A nanobody against a bacterial transcriptional antiterminator

The surface this nanobody covered was a largely helical patch on a transcriptional antiterminator from Pseudomonadota, with acidic side chains along the middle and a leucine and two basic residues at one end. The structures and binding effects that follow came from a prediction model, so they are presumably sensible estimates, but none was measured.

The target sequence, possibly a single domain, was: MSASTEYIPVSCEFHDRLEDLATLRKQASISFVDDGGAQQQRSAVIKDVFAREGADYLTLSSGETVRLDRLVEVDGYKLADFPPDCAI

The starting nanobody was: QVQLVESGGGLVQAGGSLRLSCAASGFTFPIYAMAWYRQAPGKEREWVAAILVRYGLTRYADSVKGRFTISRDNAKNTVYLQMNSLKPEDTAVYYCNVKTRVSLIVYENYWGQGTQVTVSA

Predicted structure:
Amino acid sequence: MSASTEYIPVSCEFHDRLEDLATLRKQASISFVDDGGAQQQRSAVIKDVFAREGADYLTLSSGETVRLDRLVEVDGYKLADFPPDCAI
Amino acid sequence: QVQLVESGGGLVQAGGSLRLSCAASGFTFPIYAMAWYRQAPGKEREWVAAILVRYGLTRYADSVKGRFTISRDNAKNTVYLQMNSLKPEDTAVYYCNVKTRVSLIVYENYWGQGTQVTVSA
């Protein structure tokens, strides 16, 4: 049987970069890993960044919803360059 | 209590100018960004311009770039939208938006009640 993937919170700094892009409605390059494990690439505007059921998500102008820990790179900011450090 | 007070709307002929103001008060958390949106009858709300408070960075929708200027009062939580070379398609209710950072990763958005801008041909 399949098992769910636990959400790993992203750093506050990475989150802030997403909020900047969403606030400025900037067309951004966005790469992420989809539910099937394939890397995807979009050029889109981040419409919103929000929390739902213990995880954080963003929505794209193309209508997609992406869990933040599945992002690879957004507008030159790589998730891997921002170690998780929002926790106390 | 949080208050957003918008003003400066009205009726103006095409080619004219208006200056919208939005005074923000009652916030207990730092303001992160301020923005203007607009909604014409029968259409979805449209982003117009935004300013990031910390760095003063601004961006504009392509439809208004070069005609509209967003700015804010250095000493106050007031954002302005200077609208020049107005066109009939700019007719809409204009809404002020304020985003606050209420914790390390939590942001909240507050909206004004809107001010009507009508541009006659």

Numbering runs sequentially along each chain and follows no antibody scheme. At the outset, the binder's CDR3 lay along target C12, H15, D16 and E19 and reached T23. CDR1 met D16, E19 and D20, while CDR2 and the framework residues Y37 and W47 covered the stretch from D20 to K26. Every mutation was in the binder, and each mutant was compared with the best design so far, the working design.

1. We began in CDR3 with I105L, at an isoleucine that rested against target H15. Predicted binding was unchanged, so the starting design stayed. The leucine touched C12 as well as H15, while binder R59 lost its hydrogen bond to the backbone of target R25. Rearranging a hydrophobic side chain of the same size apparently mattered little here.

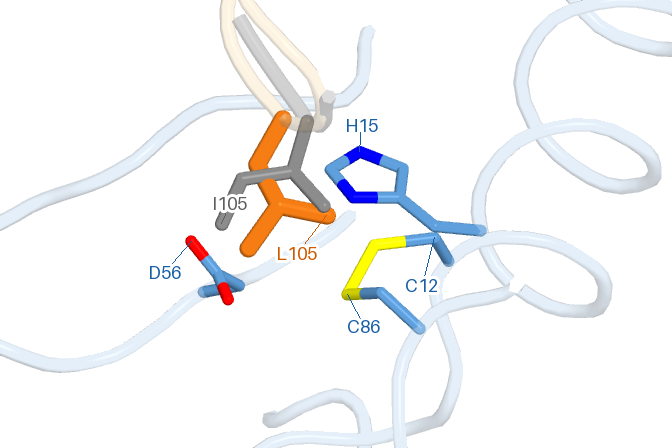
The I105L mutation near target C12, H15, D56 and C86, with the old side chain in gray, the new one in orange and target residues in blue. In every panel, a dashed line is a polar contact in that particular model; the text goes by what most predictions agree on, which may be fewer bonds.

2. Next door, L104F replaced a CDR3 leucine that packed against target C12. The modelled interface was about as good as before, and the leucine was retained. The phenylalanine had the same partner, suggesting that the larger ring found little extra to hold. New contacts elsewhere, including a hydrogen bond from binder Y55 to target R17, brought no net benefit.

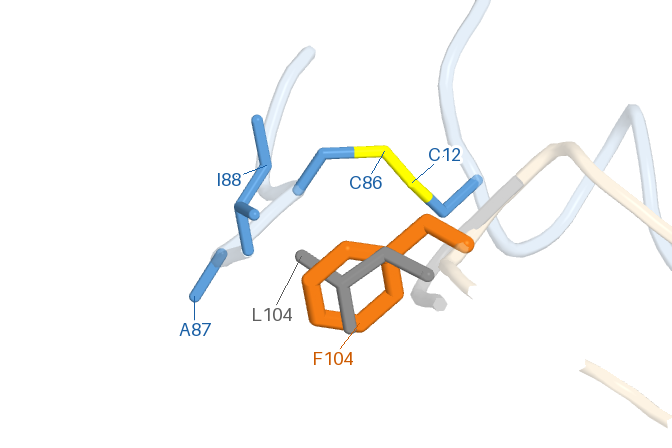
Position 104 in the L104F mutant, with target C12, C86, A87 and I88.

3. I105N put a small polar amide in place of the isoleucine lying on target H15. This mutation was expected to enhance affinity, and it entered the working design. The asparagine touched C12 and H15, just as the leucine had, so the contacts do not explain the gain. Perhaps this spot was more comfortable with a polar group.

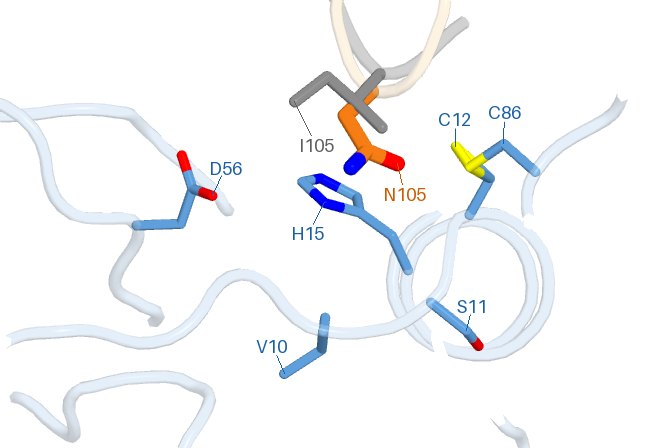
The I105N mutation beside target V10, S11, C12 and H15.

4. K99R changed a CDR3 lysine that formed a salt bridge with target E19 and a hydrogen bond with T23. Predicted binding was reduced, and the lysine stayed. Arginine preserved the salt bridge but lost the bond to T23. The charge was the same, so the broad guanidinium group probably fitted between these residues less well than lysine's compact tip.

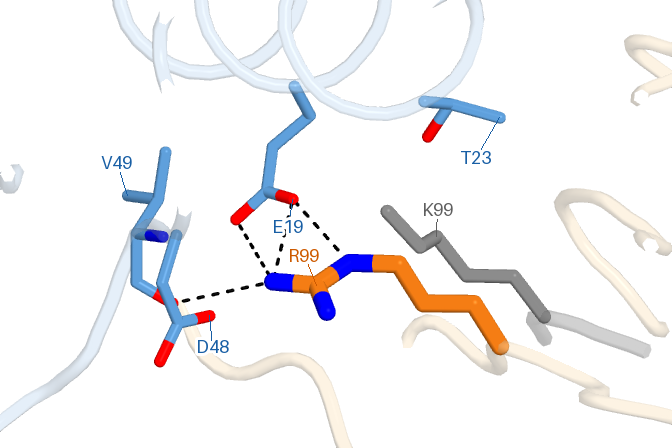
The K99R mutation with target E19, T23, D48 and V49.

5. In CDR2, L52W enlarged a leucine that nestled against target D20, T23 and L24. The modelled interface deteriorated sharply, and the mutant was dropped. The model could no longer place the nanobody with confidence. Most likely the indole ring was too big for a space that leucine already filled.

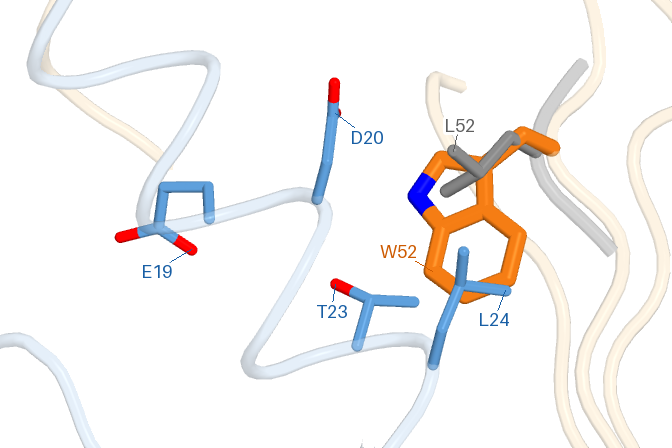
L52W overlaid on the earlier design's pose, with target E19, D20, T23 and L24.

6. A33L lengthened a CDR1 alanine that only grazed target T23. The mutant was expected to be a far weaker binder and was set aside. Again, no reliable binding arrangement emerged. A light contact need not mean spare room: the alanine's small size may have been what let the two proteins come close.

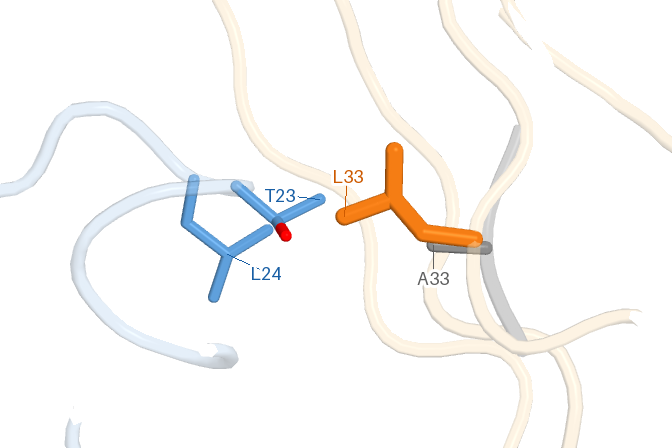
A33L superimposed on the earlier design's pose, beside target T23 and L24.

7. This mutant combined R59E and Y107R. In CDR2, R59 had hydrogen-bonded to the backbone of target L24 and lain against L24 and K26; in CDR3, Y107 had hydrogen-bonded to D16 and leaned on E19. Together the mutations were expected to reduce affinity, and neither was kept. E59 retained only the packing against L24. R107 formed a salt bridge with D16, hydrogen-bonded to H15 and still touched E19. Meanwhile, binder K99 shifted from target T23 toward D48 and V49, and binder Y32 lost its bonds to D16 and D20. The losses seemingly outweighed the gains, though neither mutation can be blamed alone.

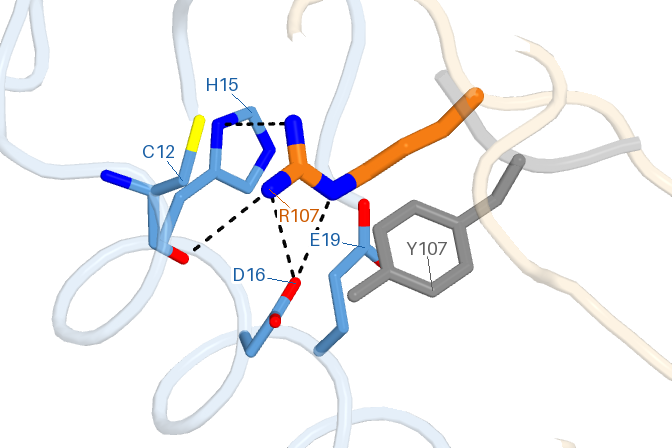
The Y107R mutation among target C12, H15, D16 and E19.

8. Another pair followed, Y55F and N105R. Y55, in CDR2, had no lasting contact with the target, and N105 touched C12 and H15. Predicted binding was improved, and both mutations were carried forward. F55 likewise made no lasting contact, but R105 stretched across target P9, C12 and C86 and hydrogen-bonded to the backbone of V10. Binder R54 also came near the like-charged target R17. The arginine's reach is a plausible explanation, but the two mutations were never separated.

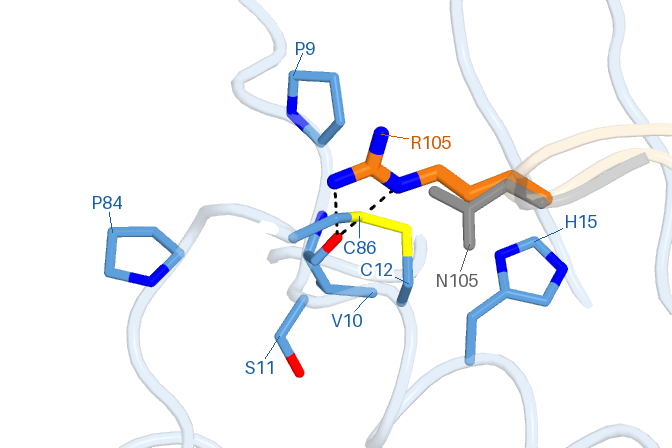
The N105R mutation with target P9, V10, C12 and C86.

9. K99R was then tried in this new background, where the lysine still linked target E19 and T23. The modelled interface deteriorated, so the working design stood. The arginine held E19 and found the backbone of V49, but again gave up T23, and binder A50 lost contact with target L24. The repeat supported the idea that shape mattered here as well as charge.

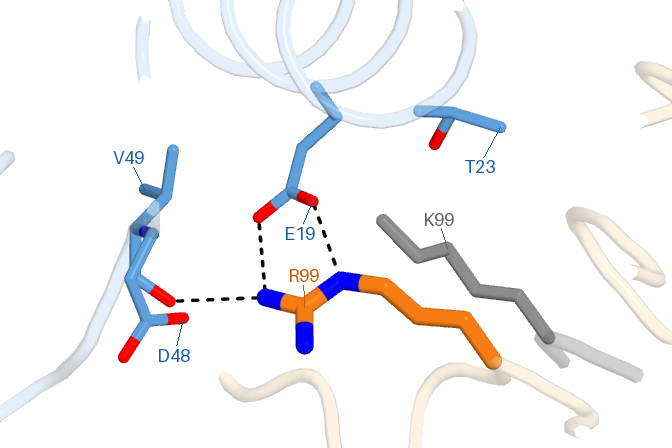
Position 99 in the K99R mutant, near target E19, T23, D48 and V49.

10. K99L and R105Y together replaced the lysine bonded to target E19 and T23 and the arginine spanning P9, V10, C12 and C86. This mutant was expected to be a weaker binder and was discarded. L99 merely brushed T23 and could form no salt bridge. Y105 kept the V10 backbone bond and touched C12 and H15, but no longer P9 or C86. Leaving E19 without its partner was probably costly, although either mutation could have contributed.

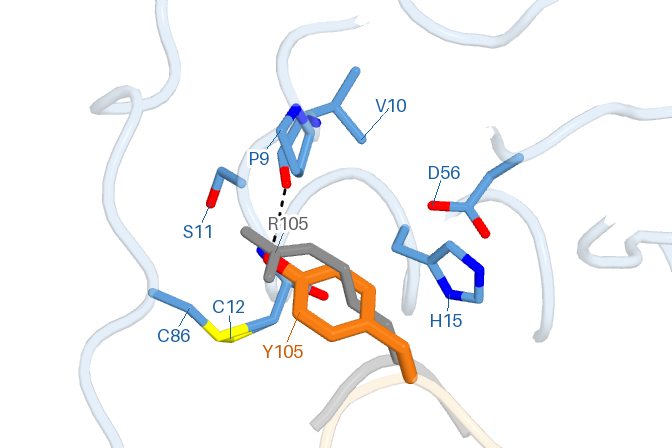
The R105Y mutation with target P9, V10, C12, H15 and C86.

11. R59L altered the CDR2 arginine that now hydrogen-bonded to the backbones of target L24 and R25 and packed against L24 and K26. Predicted binding was reduced, and the arginine remained. Leucine kept the packing, but its side chain cannot donate hydrogen bonds, and both were lost. Hydrophobic contact alone appeared insufficient here.

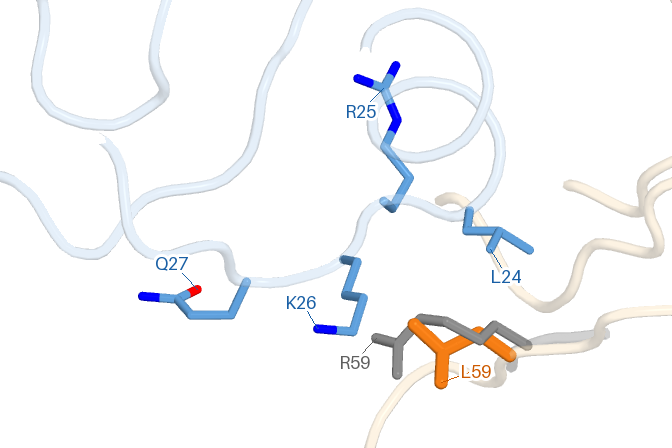
The R59L mutation beside target L24, R25, K26 and Q27.

12. V106R changed a CDR3 valine that had no persistent partner on the target. The modelled interface improved, and this became the working design. The arginine formed a salt bridge with D56, on a target strand. A longer, positive side chain had probably recruited an acidic group beyond valine's reach.

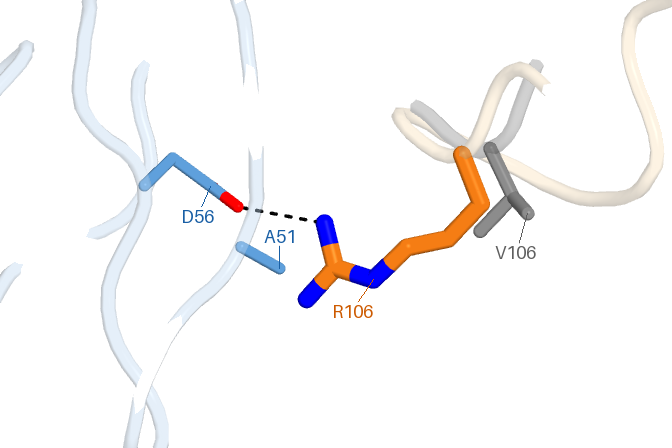
The V106R mutation with target A51 and D56.

13. In CDR1, Y32D replaced a tyrosine that hydrogen-bonded to the backbone of target D16 and both bonded to and packed against D20. Predicted binding was essentially unchanged, and the tyrosine was left in place. The aspartate made no regular contact, while binder K99 gained a bond to the backbone of target E19. The tyrosine's interactions were apparently dispensable, or compensated.

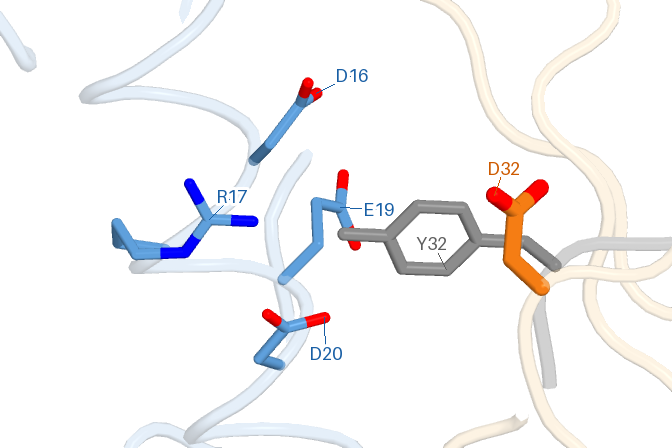
The Y32D mutation near target D16, R17, E19 and D20.

14. A33I put a β-branched side chain at the CDR1 alanine that lightly touched target T23. It was expected to reduce affinity severely and was rejected. As with leucine, the model found no convincing complex. Both results suggest that there was little room beside T23.

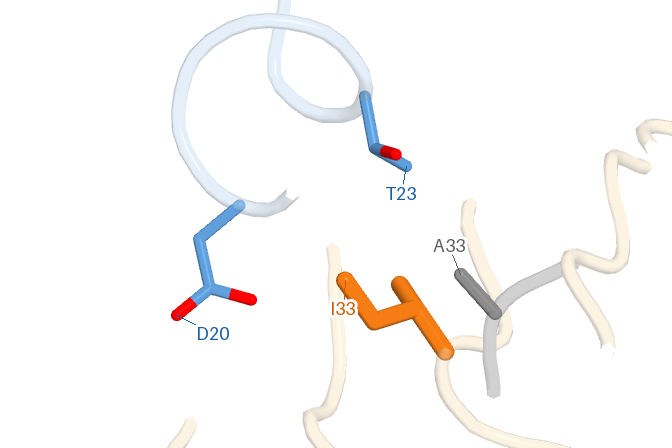
The A33I mutation with target D20 and T23.

15. R101E reversed the charge of a CDR3 arginine that formed a salt bridge with target D16. The mutant was expected to bind about equally well, so the working design was unaltered. The glutamate sat near D16, negative against negative, with no evident penalty. The contacts do not account for this, though a salt bridge exposed to water can be worth little.

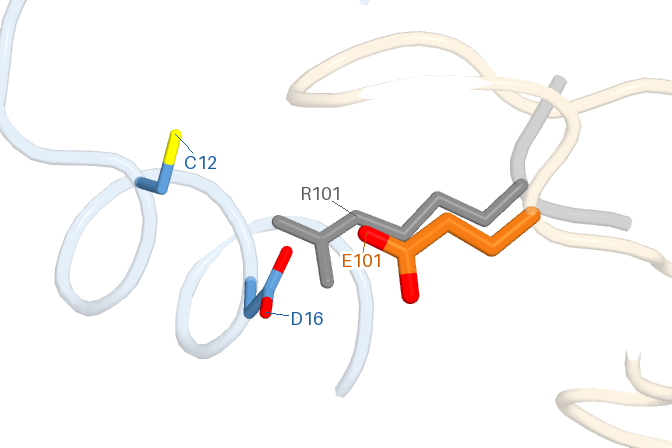
The R101E mutation with target C12 and D16.

16. R59D placed a short acid where the CDR2 arginine bonded to the backbones of target L24 and R25 and lay against L24 and K26. Predicted binding was reduced, and the mutation was not adopted. Like the earlier glutamate, aspartate kept only the packing on L24. A carboxylate cannot donate a hydrogen bond to a backbone carbonyl, which probably mattered more than the attraction of nearby K26.

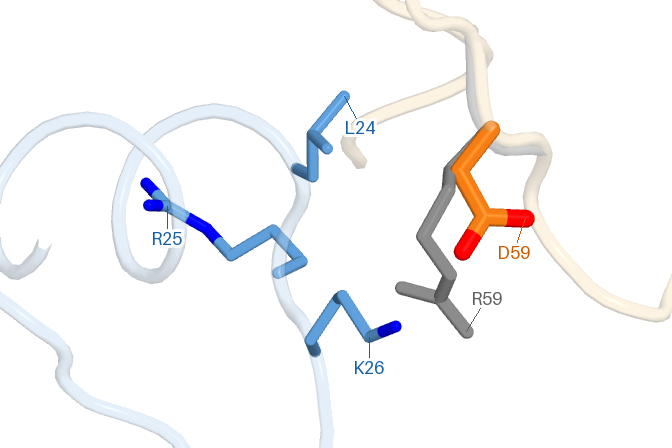
The R59D mutation alongside target L24, R25 and K26.

17. R59H offered an imidazole in place of that same arginine, with its backbone bonds and its packing on target L24 and K26. The modelled interface held about level, and the arginine stayed. Histidine lost the bond to R25 but preserved the packing and the bond to L24. Of the replacements tried here, only histidine kept that bond and only histidine held level, suggesting that a hydrogen-bond donor was what counted.

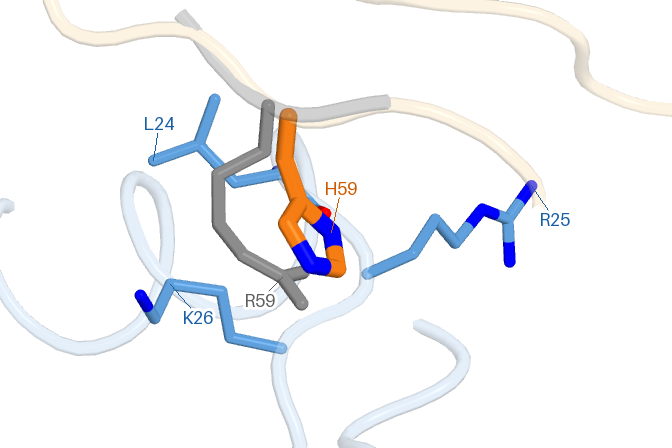
The R59H mutation with target L24, R25 and K26.

18. L104R changed the CDR3 leucine, which by now touched target C12 and C86. The mutant was expected to be a stronger binder and became the working design. The arginine kept both contacts, added D85 and I88, and hydrogen-bonded to the backbone of C86, while binder R105 let go of C86. Unlike phenylalanine, arginine offered a flexible stem and a polar tip, which probably suited the target's acidic C-terminal tail.

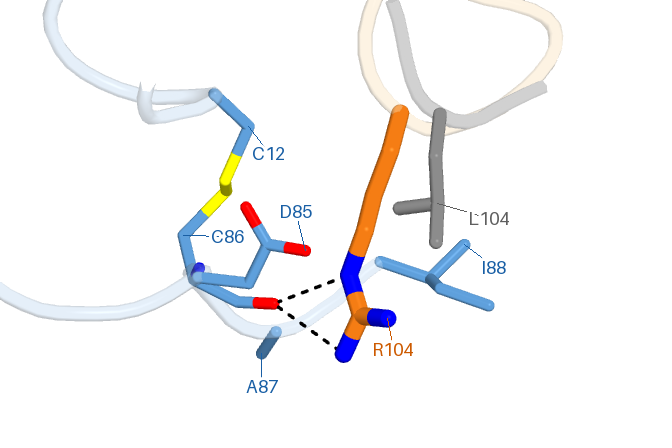
The L104R mutation among target C12, D85, C86, A87 and I88.

That mutant was the best overall, differing from the start by Y55F, L104R, I105R and V106R. Its predicted binding was greatly improved, and its interface was modelled with confidence.

The final sequence was: QVQLVESGGGLVQAGGSLRLSCAASGFTFPIYAMAWYRQAPGKEREWVAAILVRFGLTRYADSVKGRFTISRDNAKNTVYLQMNSLKPEDTAVYYCNVKTRVSRRRYENYWGQGTQVTVSA

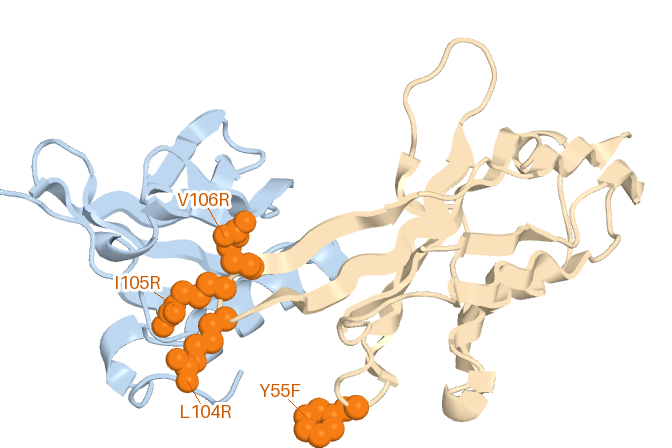
The whole final complex, with the target in pale blue, the binder in pale orange and side chains that differ from the start as orange spheres.

So what did this target want from a binder? The predictions favored long, positive side chains at CDR3 positions 104 to 106. In the final model, R104 held the target's tail, and R105 lay across P9, C12 and H15, bonded to the V10 backbone and formed a salt bridge with D85. R106 helped when introduced, although its bridge to D56 was absent from the final model.

Along the helix, the predictions favored lysine at binder position 99, facing target E19 and T23, with a small alanine at 33 and leucine at 52. Position 59 did best with a donor, arginine or histidine, for the backbone of target L24. Binder Y37, W47, A50, R54 and Y107 also made contacts but were never tested alone, while Y32 and R101 tolerated even acidic replacements. The changes to avoid were arginine at 99, leucine or an acid at 59 and, above all, added bulk at 33 or 52.